Engineer: The target is the KEOPS complex subunit Cgi121 from a Thermoproteota archaeon.

Target sequence: MDVFRTSEGYIAVMALKLSEPLNEIPENLFEGLKVVLTRSSSVASSRHAAIAAYRALRAFKEGKNITRNLESEVAVCLTGERQIHKALKRTNPIGADKVVSIVVSAQPMEWNKLSAKVCETLKAAEIDEFGPLQELAKDFGVENILSCSERLELIIVEKSALVELER

Starting binder: GLTRAERTYRRELREVKELLEKIFRGIQDLVIAGKTKEEVEKQFNEFLEEGERIIREKGFAPIFLKKFEDVHNIYKNDILDVVLANR

Structure prediction before any mutation:
């Protein structure tokens, strides 16, 4: 689990392997916390997820959000899709056996207890694996740029910011 | 069919997008090379000034200076600062 301290609070990112493909998105995983689940194939790294969540939170704070809720705004920020339905299709965790959990908290937490509770609730184990970079490269139209994982990650994150030109 | 004004807008938008992608590529080179936050920020500011100069010289619609600055600020504040803080 990676924890990011930001001006919008703490963002905890966990890559998870589910015991069975996700059948439904649990409501209110933790009272008082915002939890976003996304298909791991849509996420290049912990930083990609954390930046998408941070950008989504800032968009709501500044009234620049294009969606009605955090989950959808994170999907837009993860994918750079101008059309909300395309963003949601790419990030939909239903039917996936590997997901990324993004938890937003205003306050520091006992992170080990959070990790254990998320894994218990979702019947999951934490893993070190994110989405396959070759498939993500296709989704972002950069499959012809074969480079180190850090450059490809940066390209993916930056492509999402370019959606702002088309607002 | 697109009108002439719509074709001009789309061309200028594409050119601004390409300029931003070039700037981002230059910053990626510095990040991957392990340059300090101060070195990266200095180069970032130089690219901002150069990009604005290019947009003005090309005579693009005034909205593109605002769009360029908005995306450049999002990159700096929401992406680059997070990347540099979590190296």
């Amino acid at each position: 689990m990676d924890v990011f301290r930001t001006s919008e609070g703490y963002i905890a990112v966990m890559a998870l392997k589910l015991s069975e493909p996700l059948n439904e998105i649990p409501e209110n995983l933790f009272e008082g916390l915002k939890v976003v689940l996304t298909r791991s194939s849509s996420v290049a790294s912990s930083r990609h997820a954390a930046i998408a969540a941070y950008r989504a939170l800032r968009a709501f704070k500044e009234g620049k959000n294009i969606t009605r809720n955090l989950e959808s705004e994170v999907a837009v920020c993860l994918t750079g899709e101008r059309q909300i339905h395309k963003a949601l299709k790419r990030t939909n965790p239903i039917g996936a056996d590997k997901v990324v959990s993004i938890v937003v908290s205003a306050q520091p937490m006992e992170w080990n207890k959070l990790s254990a509770k998320v894994c218990e609730t979702l019947k999951a184990a934490e893993i070190d694996e994110f989405g396959p970079l070759q498939e993500l490269a296709k989704d972002f139209g950069v499959e012809n740029i074969l480079s180190c994982s850090e450059r490809l990650e940066l390209i993916i994150v930056e492509k999402s910011a370019l959606v702002e030109l088309e607002r | 069919g697109l009108t002439r004004a719509e074709r001009t807008y789309r061309r200028e938008l594409r050119e601004v997008k390409e300029l931003l992608e070039k700037i981002f590529r230059g910053i990626q080179d510095l990040v991957i090379a392990g340059k300090t936050k101060e070195e990266v920020e200095k180069q970032f500011n130089e690219f901002l000034e150069e990009g604005e100069r290019i947009i003005r010289e090309k005579g693009f619609a005034p909205i593109f200076l605002k769009k360029f600055e908005d995306v450049h600020n999002i990159y700096k504040n929401d992406i680059l600062d997070v990347v540099l803080a979590n190296r």

Analyst: All structures and binding changes here are computed predictions, not observations.

Engineer: Would a binder variant with Glu21Asp, Phe24Ile and Asp29Met be a stronger or weaker candidate?

Analyst: Much weaker, the predictions say, with no reliable placement on the target. In the starting design, these first-helix residues make salt bridges from Glu21 to target Lys159 and from Asp29 to target Arg151, while Phe24 rests against target Glu158 and Leu162. Shortening one acid, removing another and losing the ring could each contribute.

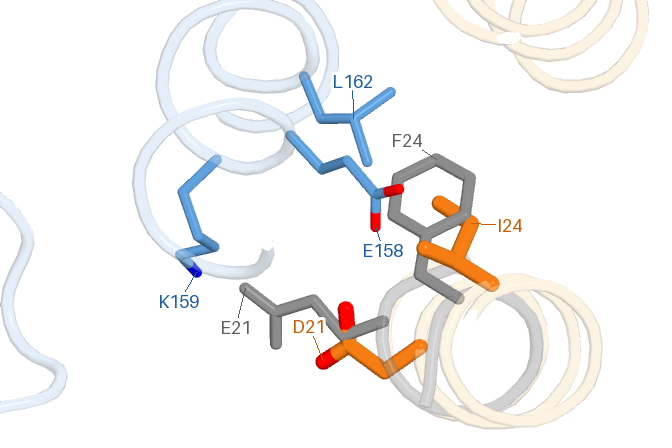
Phe24Ile and Glu21Asp near target Glu158, Lys159 and Leu162, with old side chains gray, new ones orange and target residues blue. In every panel, a dashed line is a polar contact in that particular model; some don't hold up in repeat predictions, and the text doesn't count them.

Engineer: Do Lys17Gln, Tyr75Leu and Ile79Glu push affinity up or down?

Analyst: Down, in the model, and the binder sits differently. Gln17 loses lysine's contact with target Leu165. In the third helix, Leu75 cannot make tyrosine's hydrogen bond to target Glu158, and Glu79 trades target Ile51 and Val157 for a hydrogen bond to Tyr54. A charge may suit that nonpolar patch poorly.

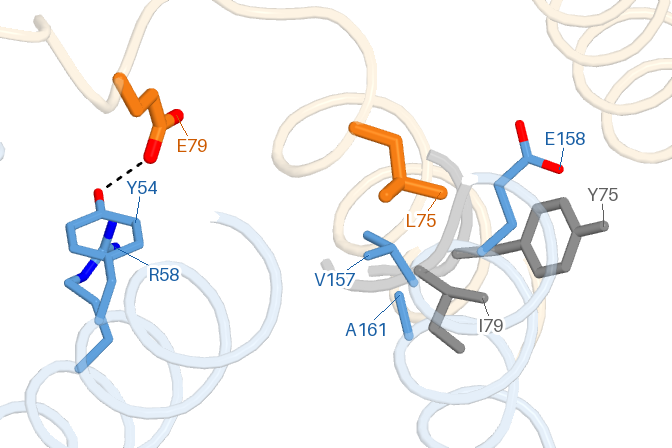
Ile79Glu and Tyr75Leu near target Tyr54, Val157 and Glu158, with the old binder laid onto the new pose.

Engineer: Is the effect of Gln28Ile, Ile32Lys and Asn86Ile positive, negative or null?

Analyst: Strongly negative for predicted affinity, with no dependable pose. Isoleucine cannot reproduce Gln28's hydrogen bonds to target Arg151 and Glu158, and lysine brings positive charge where Ile32 meets Arg151. Asn86, which touches target Phe4, changes too, so the cause stays uncertain.

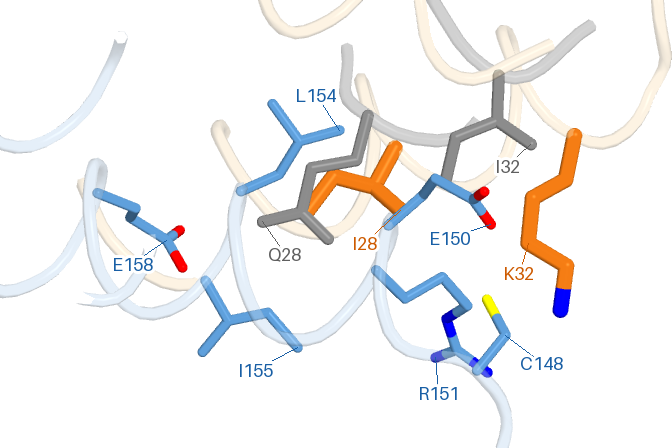
Gln28Ile and Ile32Lys near target Glu150, Arg151, Leu154 and Glu158.

Engineer: How does Val31Leu with Asp78Phe and Val82Arg rank against the current lead, still the starting design?

Analyst: Below it in predicted binding. Leu31 reaches target Leu154, which valine only grazes. Phe78 finds target Arg47, Ile51 and Val157 but gives up aspartate's salt bridge to Arg58. Arg82 leaves target Ile51 and Tyr54 for Phe4. The lost charge pairing and snug valine fit may outweigh the gains.

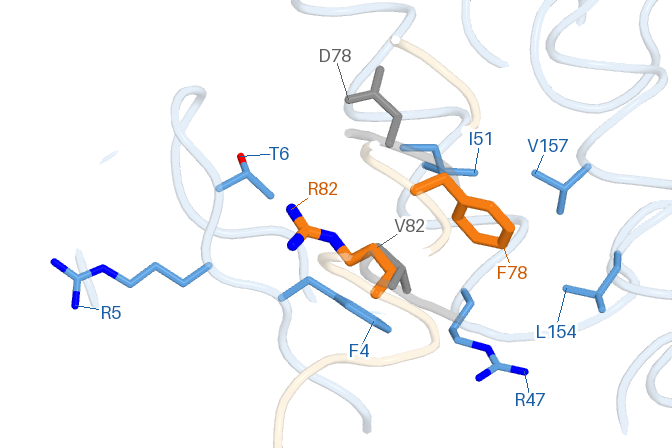
Asp78Phe and Val82Arg near target Phe4, Arg47, Ile51 and Val157, with the old binder laid onto the new pose.

Engineer: Would Thr36Ser make a stronger or weaker candidate?

Analyst: Neither; predicted binding seems equivalent. Neither side chain at this loop position keeps contact with the target, so dropping a methyl group probably matters little. The lead stays.

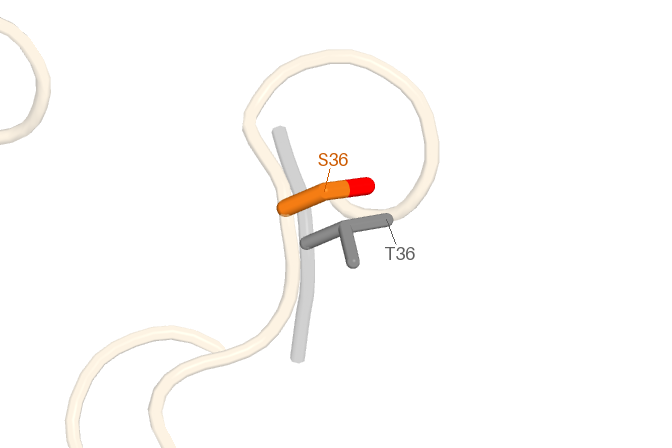
Thr36Ser, with no target residue close enough to be drawn.

Engineer: Which way do Arg25Gln, Val31Glu and Asp78Glu move affinity?

Analyst: Neither direction, by prediction, so they are not kept. Position 25 stays marginal. Glu31 gains a salt bridge to target Arg47, and Glu78 pairs with target Arg55 instead of Arg58. Meanwhile, binder Gln28 loses its hydrogen bond to target Arg151, so gains and losses may cancel.

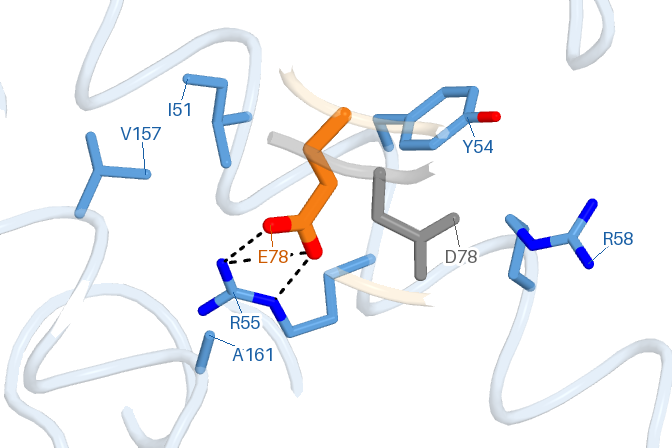
Asp78Glu near target Tyr54, Arg55 and Arg58.

Engineer: What is the effect of Lys67Phe?

Analyst: About null in the model, leaving the lead unchanged. This third-helix lysine hydrogen-bonds to the backbone of target Leu165 and Arg167. Phenylalanine lies against Leu165 instead, while binder Leu13 and Lys17 lose touch with it. Nonpolar contact apparently compensates.

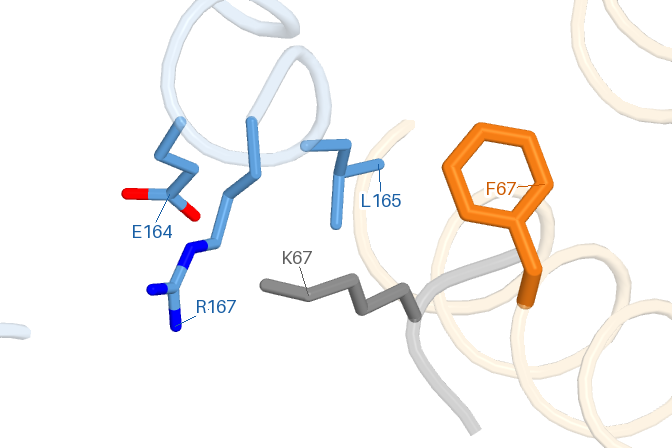
Lys67Phe near target Glu164, Leu165 and Arg167.

Engineer: Where does Asn86Trp rank?

Analyst: Below the current lead in predicted binding. At the binder's far end, tryptophan keeps asparagine's contact with target Phe4 and adds Arg47. Those contacts don't explain the decline.

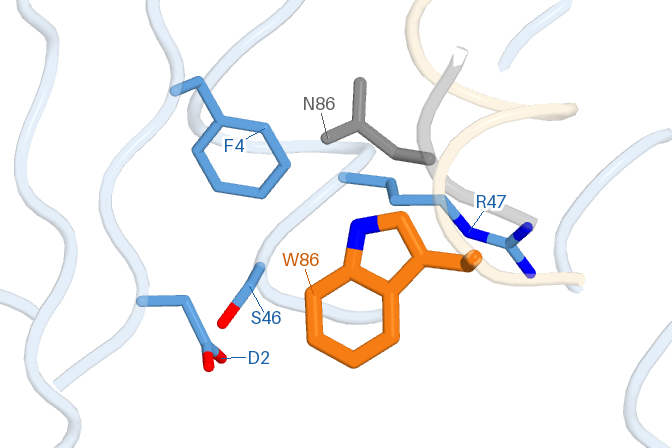
Asn86Trp near target Phe4 and Arg47.

Engineer: Is a variant with Lys17Phe and Lys67Met stronger or weaker?

Analyst: Far weaker, as modelled, with no convincing pose. Both lysines meet target Leu165 in the lead, and both lose their charge near the target's acidic end. Position 67 tolerates phenylalanine, which casts suspicion on position 17 without settling it.

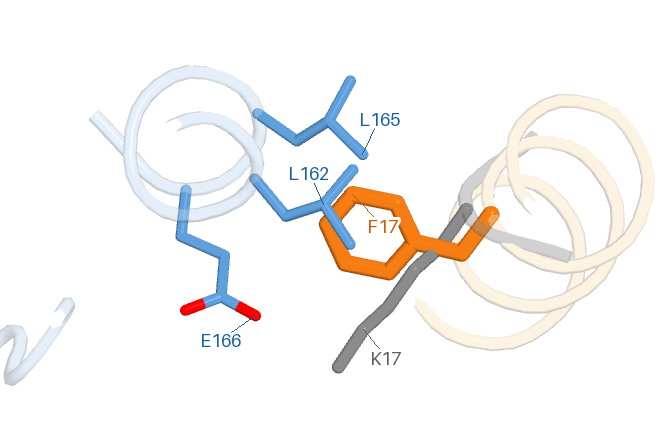
Lys17Phe near target Leu162, Leu165 and Glu166, with the variant laid onto the earlier design's pose.

Engineer: Do Val31Trp and Ile32His push affinity up or down?

Analyst: Sharply up, by prediction, and this becomes the current lead. Trp31 lies against target Leu154, which valine hardly reaches, while His32 loses isoleucine's steady contact with target Glu150 and Arg151. The broad ring may cover the leucine usefully, but this variant cannot separate the substitutions.

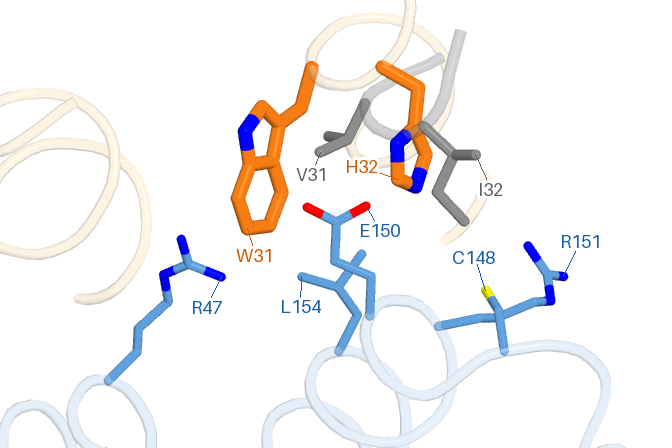
Ile32His and Val31Trp near target Glu150, Arg151 and Leu154.

Engineer: Is Ile74Leu positive, negative or null?

Analyst: Positive for predicted affinity, and it joins the lead. This third-helix residue keeps its contacts with target Arg55 and Glu164 and adds Ala161. Leucine branches farther from the backbone, which may let it fill the space beside that small alanine. It also generally suits helices better.

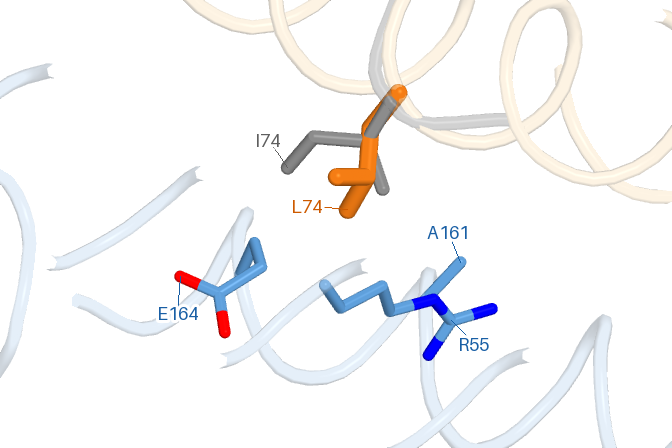
Ile74Leu near target Arg55, Ala161 and Glu164.

Engineer: How does Trp31Val rank against the current lead?

Analyst: Far below it in predicted binding. In this lead, tryptophan touches target Arg47 and Leu154, whereas valine holds neither, and binder His32 loses its contact with target Glu150. With histidine next door, the large ring appears important, so it stays.

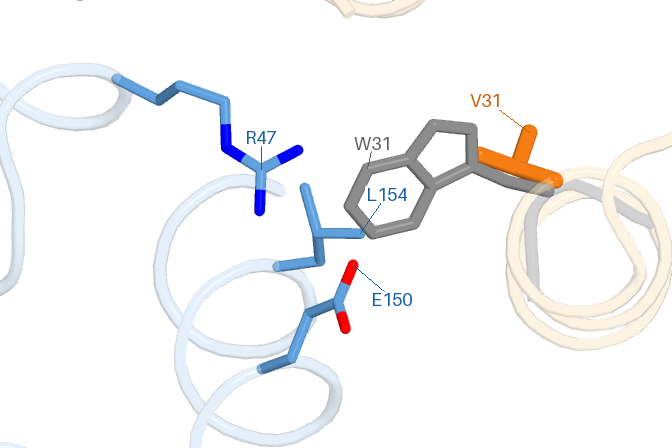
Trp31Val near target Arg47, Glu150 and Leu154.

Engineer: Would Glu21Ala be stronger or weaker?

Analyst: Neither, the model suggests, so Glu21 remains. Alanine gives up the salt bridge to target Lys159 and most contact with Leu162, but also removes a negative charge near target Glu158. Losing attraction and repulsion together may balance out.

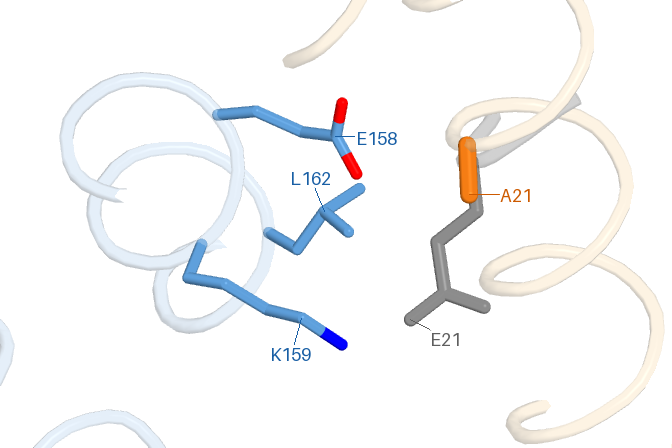
Glu21Ala near target Glu158, Lys159 and Leu162.

Engineer: Does Lys17Met send affinity up or down?

Analyst: Steeply down in the prediction, with no trustworthy pose, so lysine stays. It lies along target Leu162 and Leu165, contacts that methionine should suit, so they don't explain the drop. Its charge may matter near target Glu166, which would fit the poorer variants carrying glutamine or phenylalanine here.

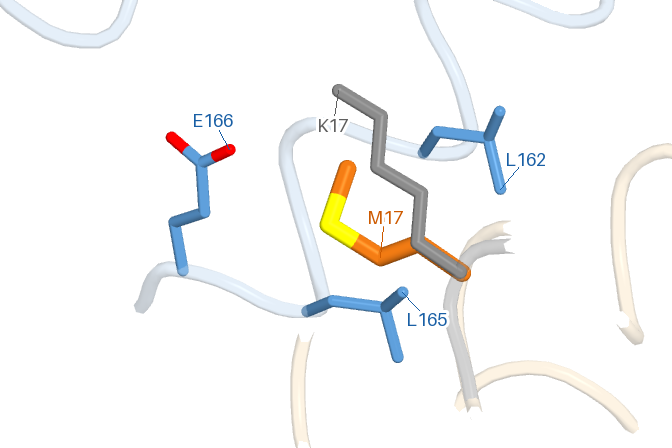
Lys17Met near target Leu162, Leu165 and Glu166, with the variant laid onto the earlier design's pose.

Engineer: What is the effect of Trp31Val, His32Ile and Phe64Gln together?

Analyst: Strongly positive for predicted affinity, making this the current lead. Val31 touches target Leu154, though without tryptophan's reach to Arg47, and Ile32 meets target Glu150 and Arg151 as histidine does. Position 64, in the third helix, has no lasting target contact either way. These contacts don't explain the gain. Valine fares badly beside His32, so its value seems to depend on context, but neither Ile32 nor Gln64 can be credited alone.

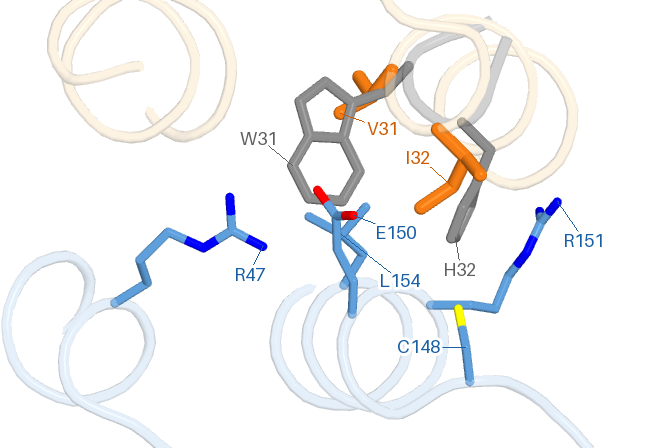
His32Ile and Trp31Val near target Arg47, Glu150, Arg151 and Leu154.

Engineer: Which design is best overall?

Analyst: That one, with a confidently modelled interface and predicted binding far above the start. Positions 31 and 32 have reverted, so only Ile74Leu and Phe64Gln remain.

Final binder: GLTRAERTYRRELREVKELLEKIFRGIQDLVIAGKTKEEVEKQFNEFLEEGERIIREKGFAPIQLKKFEDVHNLYKNDILDVVLANR

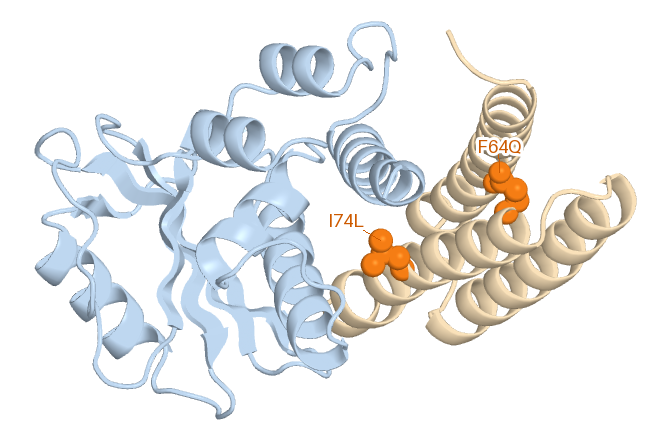
The final complex, target pale blue and binder pale orange, with side chains that differ from the start as orange spheres.

Engineer: What does this target want from a binder?

Analyst: The predictions favor two helices that combine nonpolar packing with well-placed polar groups. On the first, binder Leu13, Lys17, Leu20 and Phe24 cover target Leu162 and Leu165, with Lys17 especially sensitive. Gln28 and Asp29 offer polar partners to target Glu158 and Arg151. Positions 31 and 32, by target Leu154 and Arg151, are best chosen together: valine with isoleucine, or tryptophan with histidine.

On the third helix, the predictions favor leucine at 74 beside target Ala161. The best design also keeps Tyr75 for packing and hydrogen bonding, an acid at 78 near target Arg55 and Arg58, compact Val82 against target Ile51 and Tyr54, and polar Asp81 and Asn86 by target Ser7 and Arg5. It has glutamine at 64, although that substitution is untested alone. Binder positions 21, 36 and 67 appear more forgiving.

The predictions argue against methionine at 17, tryptophan at 86, and Val31 beside His32. Charges at 79 or 82 and removal of the polar groups at 28 or 29 also look risky, though that evidence comes only from combined substitutions.